The target is a transcription termination/antitermination NusG family protein from Blautia.

Target sequence: MWYVMQVRTGTEENIRCQCQRLISSNVLERCFIPYYQQKKRFQGEWHIQERILFPGYVFLIAQNLECLSESLRKVIGMTRLLGTGEDIIPLSQEEVNLLLKLGKEEQLVAMSTGII

Starting nanobody, numbered sequentially along the chain: ELQLVESGGGLVQAGGSLTVSCAASGRSLAGLMAGWSRQAPGKERELVAVILWESHTIYADTVKGRFTISRDNAKNTLYLQMNSLKPEDTAMYYCAAYAKDPGGNTYWGQGTQVTVSG

A model of the two together, with the target as the first chain:
Amino acid sequence: MWYVMQVRTGTEENIRCQCQRLISSNVLERCFIPYYQQKKRFQGEWHIQERILFPGYVFLIAQNLECLSESLRKVIGMTRLLGTGEDIIPLSQEEVNLLLKLGKEEQLVAMSTGII
Amino acid sequence: ELQLVESGGGLVQAGGSLTVSCAASGRSLAGLMAGWSRQAPGKERELVAVILWESHTIYADTVKGRFTISRDNAKNTLYLQMNSLKPEDTAMYYCAAYAKDPGGNTYWGQGTQVTVSG
Repeated sequence: MWYVMQVRTGTEENIRCQCQRLISSNVLERCFIPYYQQKKRFQGEWHIQERILFPGYVFLIAQNLECLSESLRKVIGMTRLLGTGEDIIPLSQEEVNLLLKLGKEEQLVAMSTGII
Repeated sequence: ELQLVESGGGLVQAGGSLTVSCAASGRSLAGLMAGWSRQAPGKERELVAVILWESHTIYADTVKGRFTISRDNAKNTLYLQMNSLKPEDTAMYYCAAYAKDPGGNTYWGQGTQVTVSG
């Protein structure tokens, strides 16, 4: 299931790195930040600038919410998992697909750099 | 079955304000993921704002602090209040929603033009 974690804007990569380091892959399947590329031509050469598609948000794939929530207590700077009231609500794959399409027509490969 | 119709676009001076609306029919917007994208001529469509579930809102950096998305469930209408408008905000504004119909469908409106001069 997909979950969305709200974080302070500018801390997304730090928190993704904490998640990869501190949380077992048995609990957290993937920690993901969507990026998009802006291509600019300067002096006859193409330059690529990558930007976070949803600043202040990190996407998580996990099977067990209770285990995920407990493991996230170790992550410094996490604000909350998104939902309604006190309930954490996962997103379906189709809902994630719409959210990404609202962001850009072309979806870029996520830069999940959990390798240290 | 879910139909979305945008309205309220027009010409406005830079620094001005405008509200666009997205009237839904055939199904309630309550609790659905719904939002606004925009497309300027010669550019790709880009996010403006989205509501998740009942009230969680996400904004593009370029509009954060200037634009407000809201939904009135009694009127079955999604709104985008745009303040401090800039020429760069000139675009066709599209409403979209995800409905859990059989098969799970995404619906888009036809768009409303916003033109910011000045």

All structures and binding effects described here are computed, and none has been measured.

## Variant 1: H56Y

The swap H56Y in CDR2 scores below the starting design. The binder's His56 hydrogen-bonds to target Tyr57 and Arg80 and rests against Tyr57 and Leu82. With tyrosine, the model finds no reliable pose, so contacts cannot explain the loss. His56 stays.

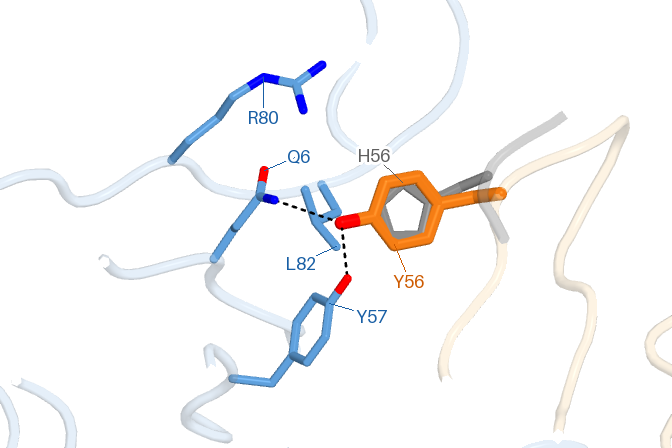
H56Y, with the old side chain in gray, the new one in orange, and target Gln6, Tyr57, Arg80 and Leu82 in blue. The close-ups each come from a single predicted structure, whose polar contacts are dashed; some don't hold up in repeat predictions, and the text doesn't count them.

## Variant 2: W53Y and I58M

With W53Y and I58M together in CDR2, predicted affinity rises. Tyr53 keeps tryptophan's contacts with target Leu82, Gly83, Ile89 and Leu91, loses Thr84, and adds a hydrogen bond to the Ile89 backbone. The longer, flexible Met58 retains target Tyr57 and also reaches Phe54.

Elsewhere, binder Glu44 no longer sits near the like-charged target Glu106, and His56 loses its bond to target Arg80. Neither swap can be credited alone, and both enter the working design.

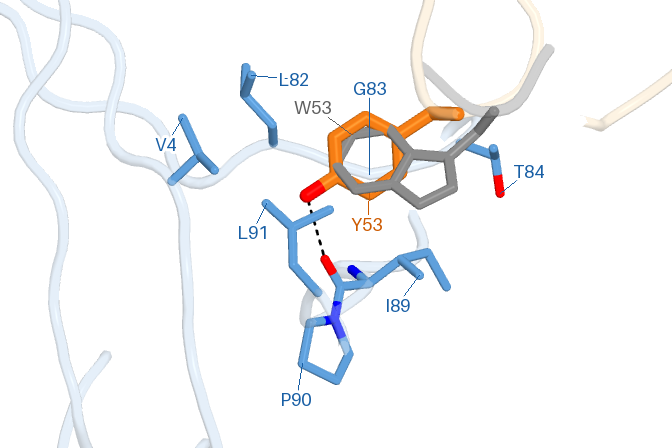
W53Y beside target Leu82, Gly83, Thr84, Ile89 and Leu91.

## Variant 3: H56F

H56F is computed to be unfavorable. Phenylalanine still lies against target Tyr57 and Leu82, but its ring has no polar atom to preserve the hydrogen bond to Tyr57. This suggests that packing is only part of the role of His56, which is retained.

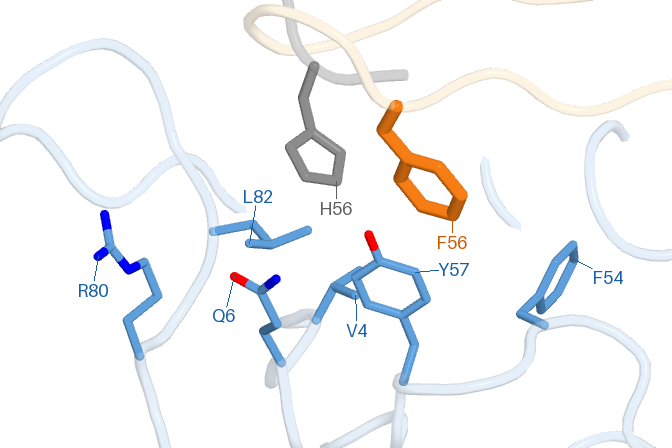
H56F among target Phe54, Tyr57, Arg80 and Leu82.

## Variant 4: H56W

By the model, H56W makes the nanobody less likely to bind. Tryptophan may be too bulky for histidine's place beside target Tyr57 and Leu82, but the pose is too uncertain to confirm that. The working design is unchanged.

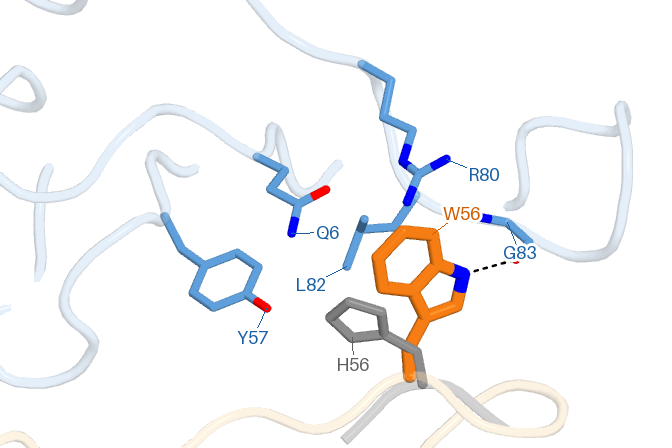
H56W near target Tyr57, Arg80, Leu82 and Gly83.

## Variant 5: A96V

The modelled interface improves greatly with A96V, at the base of CDR3. Alanine has no steady contact with the target, whereas valine's two extra methyl groups reach target Leu98, plausibly filling a hydrophobic gap.

The framework contacts rearrange too. Binder Trp108 moves from target Leu102 to Leu98, binder Leu47 trades target Phe54 and Leu102 for Leu99, and the backbone of binder Arg45 hydrogen-bonds to target Lys101. Val96 is carried forward.

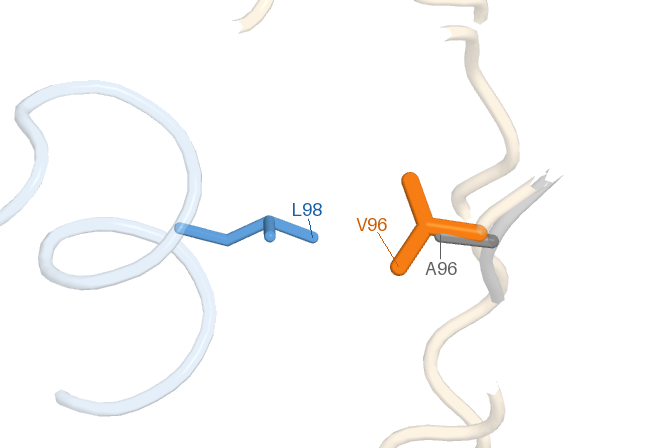
A96V next to target Leu98.

## Variant 6: Y59W and K100F

Combining Y59W in CDR2 with K100F in CDR3 scores far below the working design. Beforehand, Tyr59 only grazes target Leu53, Phe54 and Pro55, and Lys100 just brushes target Glu95. Removing a positive charge near that glutamate could be costly, but the variant cannot be placed reliably and the two effects cannot be separated. Both swaps are dropped.

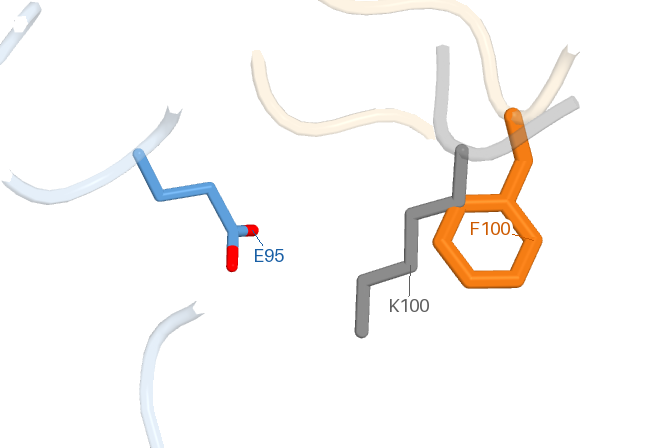
K100F near target Glu95, with the variant laid onto the earlier design's pose.

## Variant 7: M33A

Predicted affinity falls with M33A in CDR1. Methionine lies across target Glu95, Leu98 and Leu99. With alanine the pose shifts, and the residue meets Glu94, Glu95 and Leu98 instead. Binder Leu47 also loses target Leu99. The long nonpolar side chain probably helps seat the binder against these leucines, and Met33 stays.

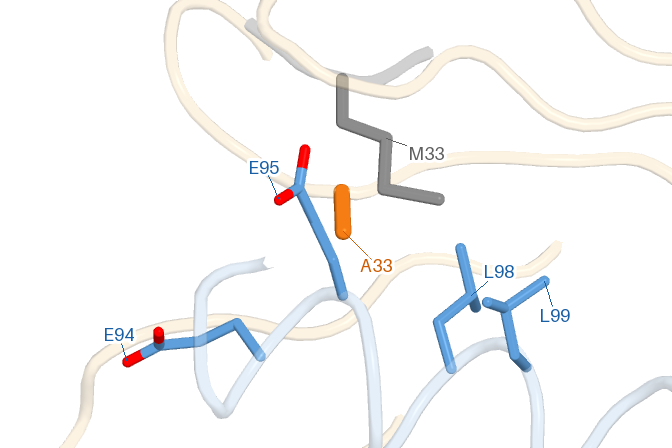
M33A with target Glu94, Glu95, Leu98 and Leu99.

## Variant 8: Y59W and Y98V

Y59W paired with the CDR3 swap Y98V is computed to be strongly unfavorable. Trp59 remains marginal, now skimming target Leu102. Val98 keeps tyrosine's contacts with target Glu94 and Glu95 and adds target Leu98. However, the hydrogen bonds from binder His56 to target Tyr57 and from binder Arg45 to target Lys101 disappear. Either swap could be responsible, and neither is kept.

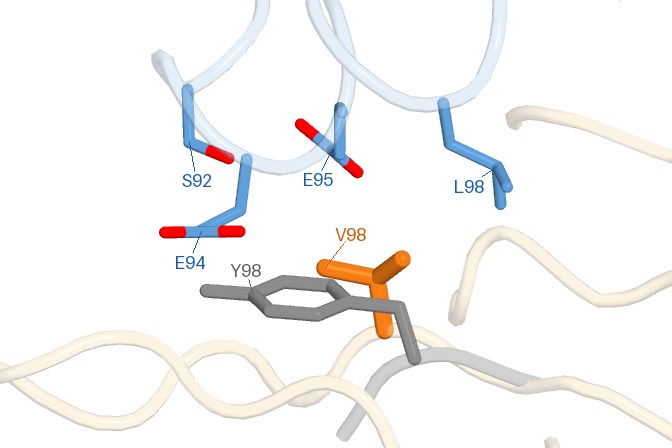
Y98V beside target Ser92, Glu94, Glu95 and Leu98.

## Variant 9: Y53Q

With Y53Q, the modelled interface deteriorates sharply. Glutamine still touches target Ile89 and hydrogen-bonds to its backbone, but gives up Leu82, Gly83 and Leu91. Binder Asp61 also loses its hold on target Tyr36. The backbone bond alone appears insufficient without a broad ring to cover this largely nonpolar patch. Tyr53 remains.

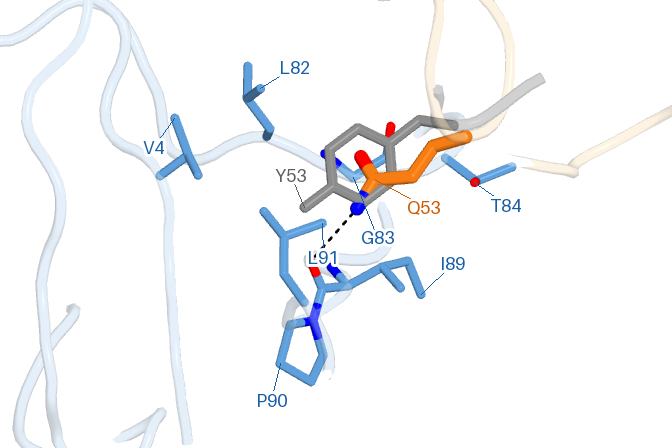
Y53Q among target Leu82, Gly83, Ile89 and Leu91.

## Variant 10: Y98T

Y98T scores above the working design. Threonine touches target Glu94 and Glu95 just as tyrosine does, so the differences appear elsewhere. Binder Lys100 gains a hydrogen bond to the backbone of target Pro90, binder Thr106 gains one to target Glu94, and binder Leu47 replaces Met33 against target Leu98. Binder Arg45 loses its bond to target Lys101.

A smaller residue that keeps a hydroxyl may let CDR3 settle against this acidic surface. Thr98 joins the working design.

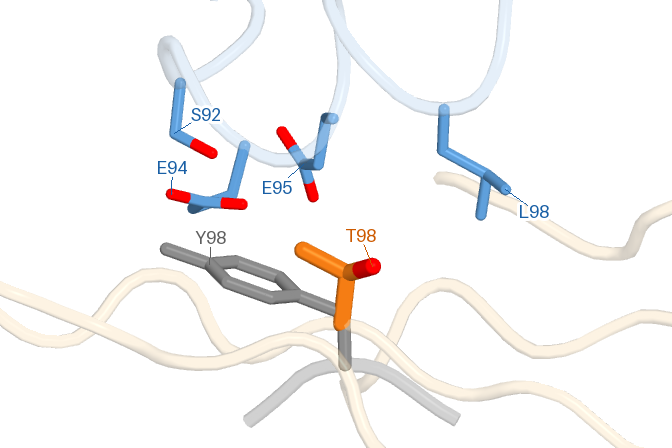
Y98T beside target Ser92, Glu94, Glu95 and Leu98.

## Variant 11: Y53T

Predicted affinity falls steeply with Y53T. In the working design, Tyr53 covers target Leu82, Gly83, Thr84 and Ile89 and bonds to the Ile89 backbone. No dependable pose emerges for threonine, although the loss fits the preference for a ring suggested by glutamine. The swap is discarded.

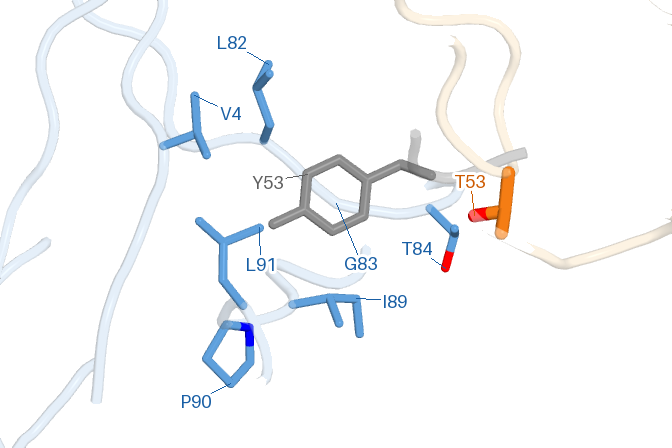
Y53T near target Leu82, Gly83, Thr84 and Ile89, with the variant laid onto the earlier design's pose.

## Variant 12: H56Y

H56Y, repeated on the current working design, scores far below it. This time there is a pose to examine. Tyrosine keeps target Leu82 and hydrogen-bonds to Arg80, but loses both the bond and the packing with Tyr57. Its hydroxyl probably projects too far to stand in for histidine's ring nitrogen. His56 stays.

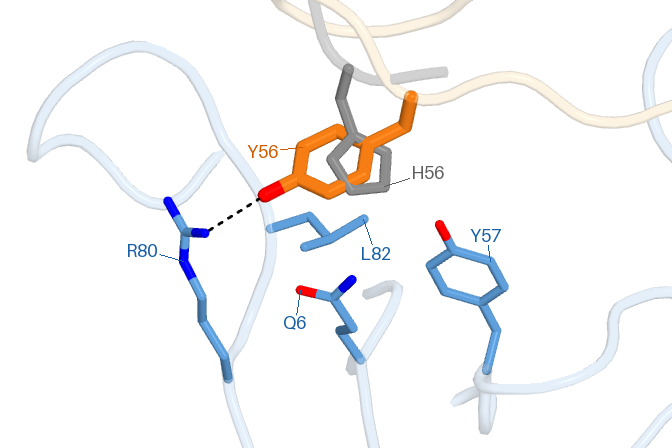
H56Y with target Gln6, Tyr57, Arg80 and Leu82.

## Variant 13: T98V

T98V leaves the nanobody much less likely to bind, by the model. Valine keeps target Glu94 and Glu95 and adds Leu98, but the pose shifts, and binder His56 and Thr57 each lose a contact with target Tyr57.

Valine is nearly threonine's shape, with a methyl replacing the hydroxyl. The comparison therefore suggests that polarity matters beside these glutamates, and that small size is not enough. Thr98 is retained.

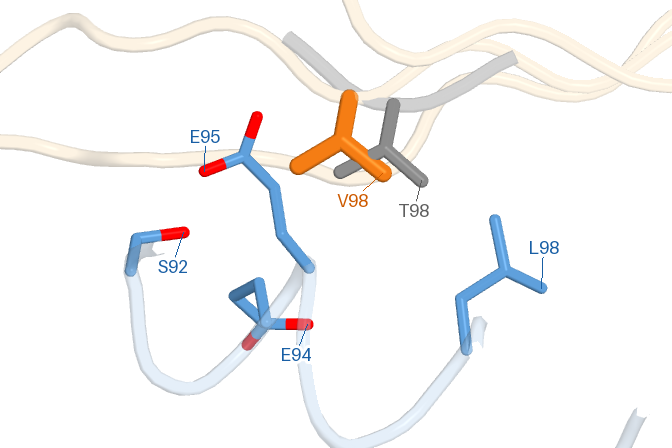
T98V near target Ser92, Glu94, Glu95 and Leu98.

## Variant 14: M33A and H56F

Together, M33A and H56F are computed to be highly unfavorable. In a shifted pose, Ala33 loses target Leu99 while picking up Glu94 and Leu98. Phe56 meets target Tyr57 and Leu82 without the hydrogen bond. Each swap also scores lower alone on an earlier design, and there is no sign of compensation. Neither is adopted.

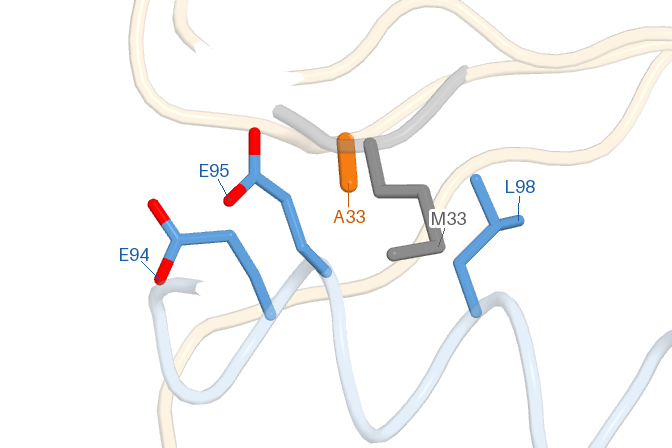
M33A beside target Glu94, Glu95 and Leu98, with the old binder laid onto the new pose.

## Variant 15: Y59F and A99D

Predicted affinity is essentially unchanged by Y59F in CDR2 with A99D in CDR3. Before and after, binder residue 59 only skirts target Leu53, Phe54 and Pro55, and binder residue 99 scarcely reaches target Ser92. Their peripheral placement may explain the tolerance. New contacts from binder Arg45 to target Lys101 and binder Lys64 to target Pro55 bring no evident gain, and the working design stands.

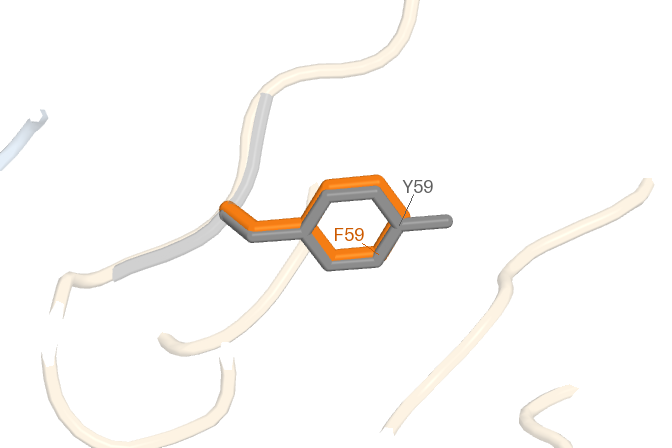
Y59F, with no target residue close enough to be drawn.

## Variant 16: H56V

The modelled interface deteriorates markedly with H56V. Like phenylalanine, valine touches target Tyr57 and Leu82 but cannot supply the side-chain hydrogen bond. Binder Asp61 also loses its bond and packing with target Tyr36. Nonpolar contact again seems a poor substitute for His56, which is kept.

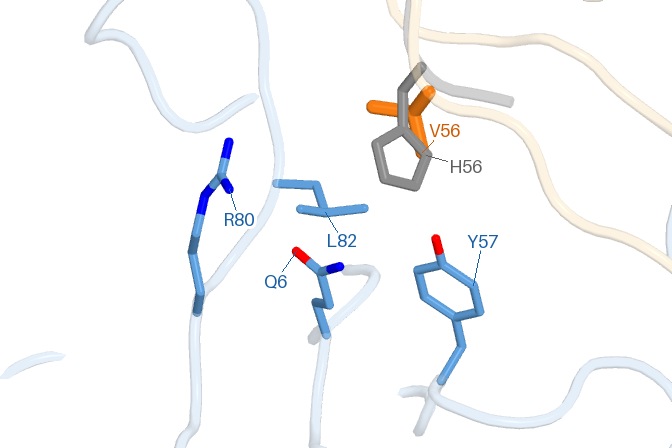
H56V among target Gln6, Tyr57, Arg80 and Leu82.

## The final design

The best design is variant 10, carrying W53Y, I58M, A96V and Y98T. It scores far above the start, and its interface is predicted with confidence.

Final sequence: ELQLVESGGGLVQAGGSLTVSCAASGRSLAGLMAGWSRQAPGKERELVAVILYESHTMYADTVKGRFTISRDNAKNTLYLQMNSLKPEDTAMYYCVATAKDPGGNTYWGQGTQVTVSG

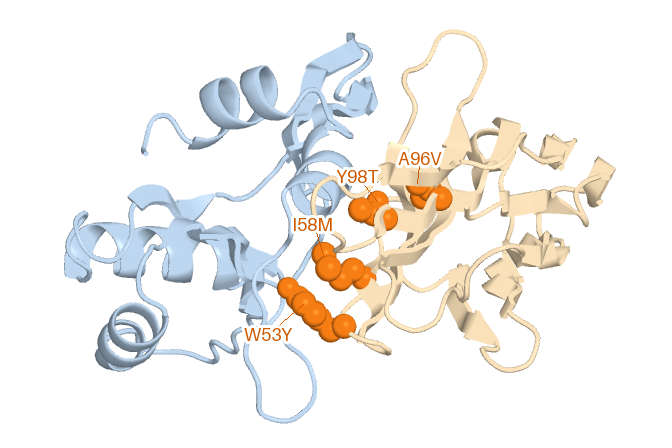
The whole final complex, with the target in pale blue, the binder in pale orange, and side chains that differ from the start as orange spheres.

## What this target wants

In CDR2, the predictions favor an aromatic residue at 53 to cover target Leu82, Gly83 and Ile89, and histidine at 56 to both pack against and hydrogen-bond to target Tyr57. Met58 reaches target Phe54 and Tyr57, though its contribution is not separated from that of W53Y.

Against target Leu98 and Leu99, they favor nonpolar side chains with enough reach: Met33 and Val96 rather than alanines, accompanied by framework Leu47 and Trp108. Beside target Glu94 and Glu95, they favor the small, polar Thr98. Binder Lys100 and Asp61 add modelled salt bridges to target Glu95 and Arg51, respectively, though neither is tested alone.

The predictions disfavor replacing His56 with a larger ring or a nonpolar residue, removing the ring at 53, shortening Met33, and placing valine at 98. Y59W and K100F also warrant caution, although they appear only in paired swaps.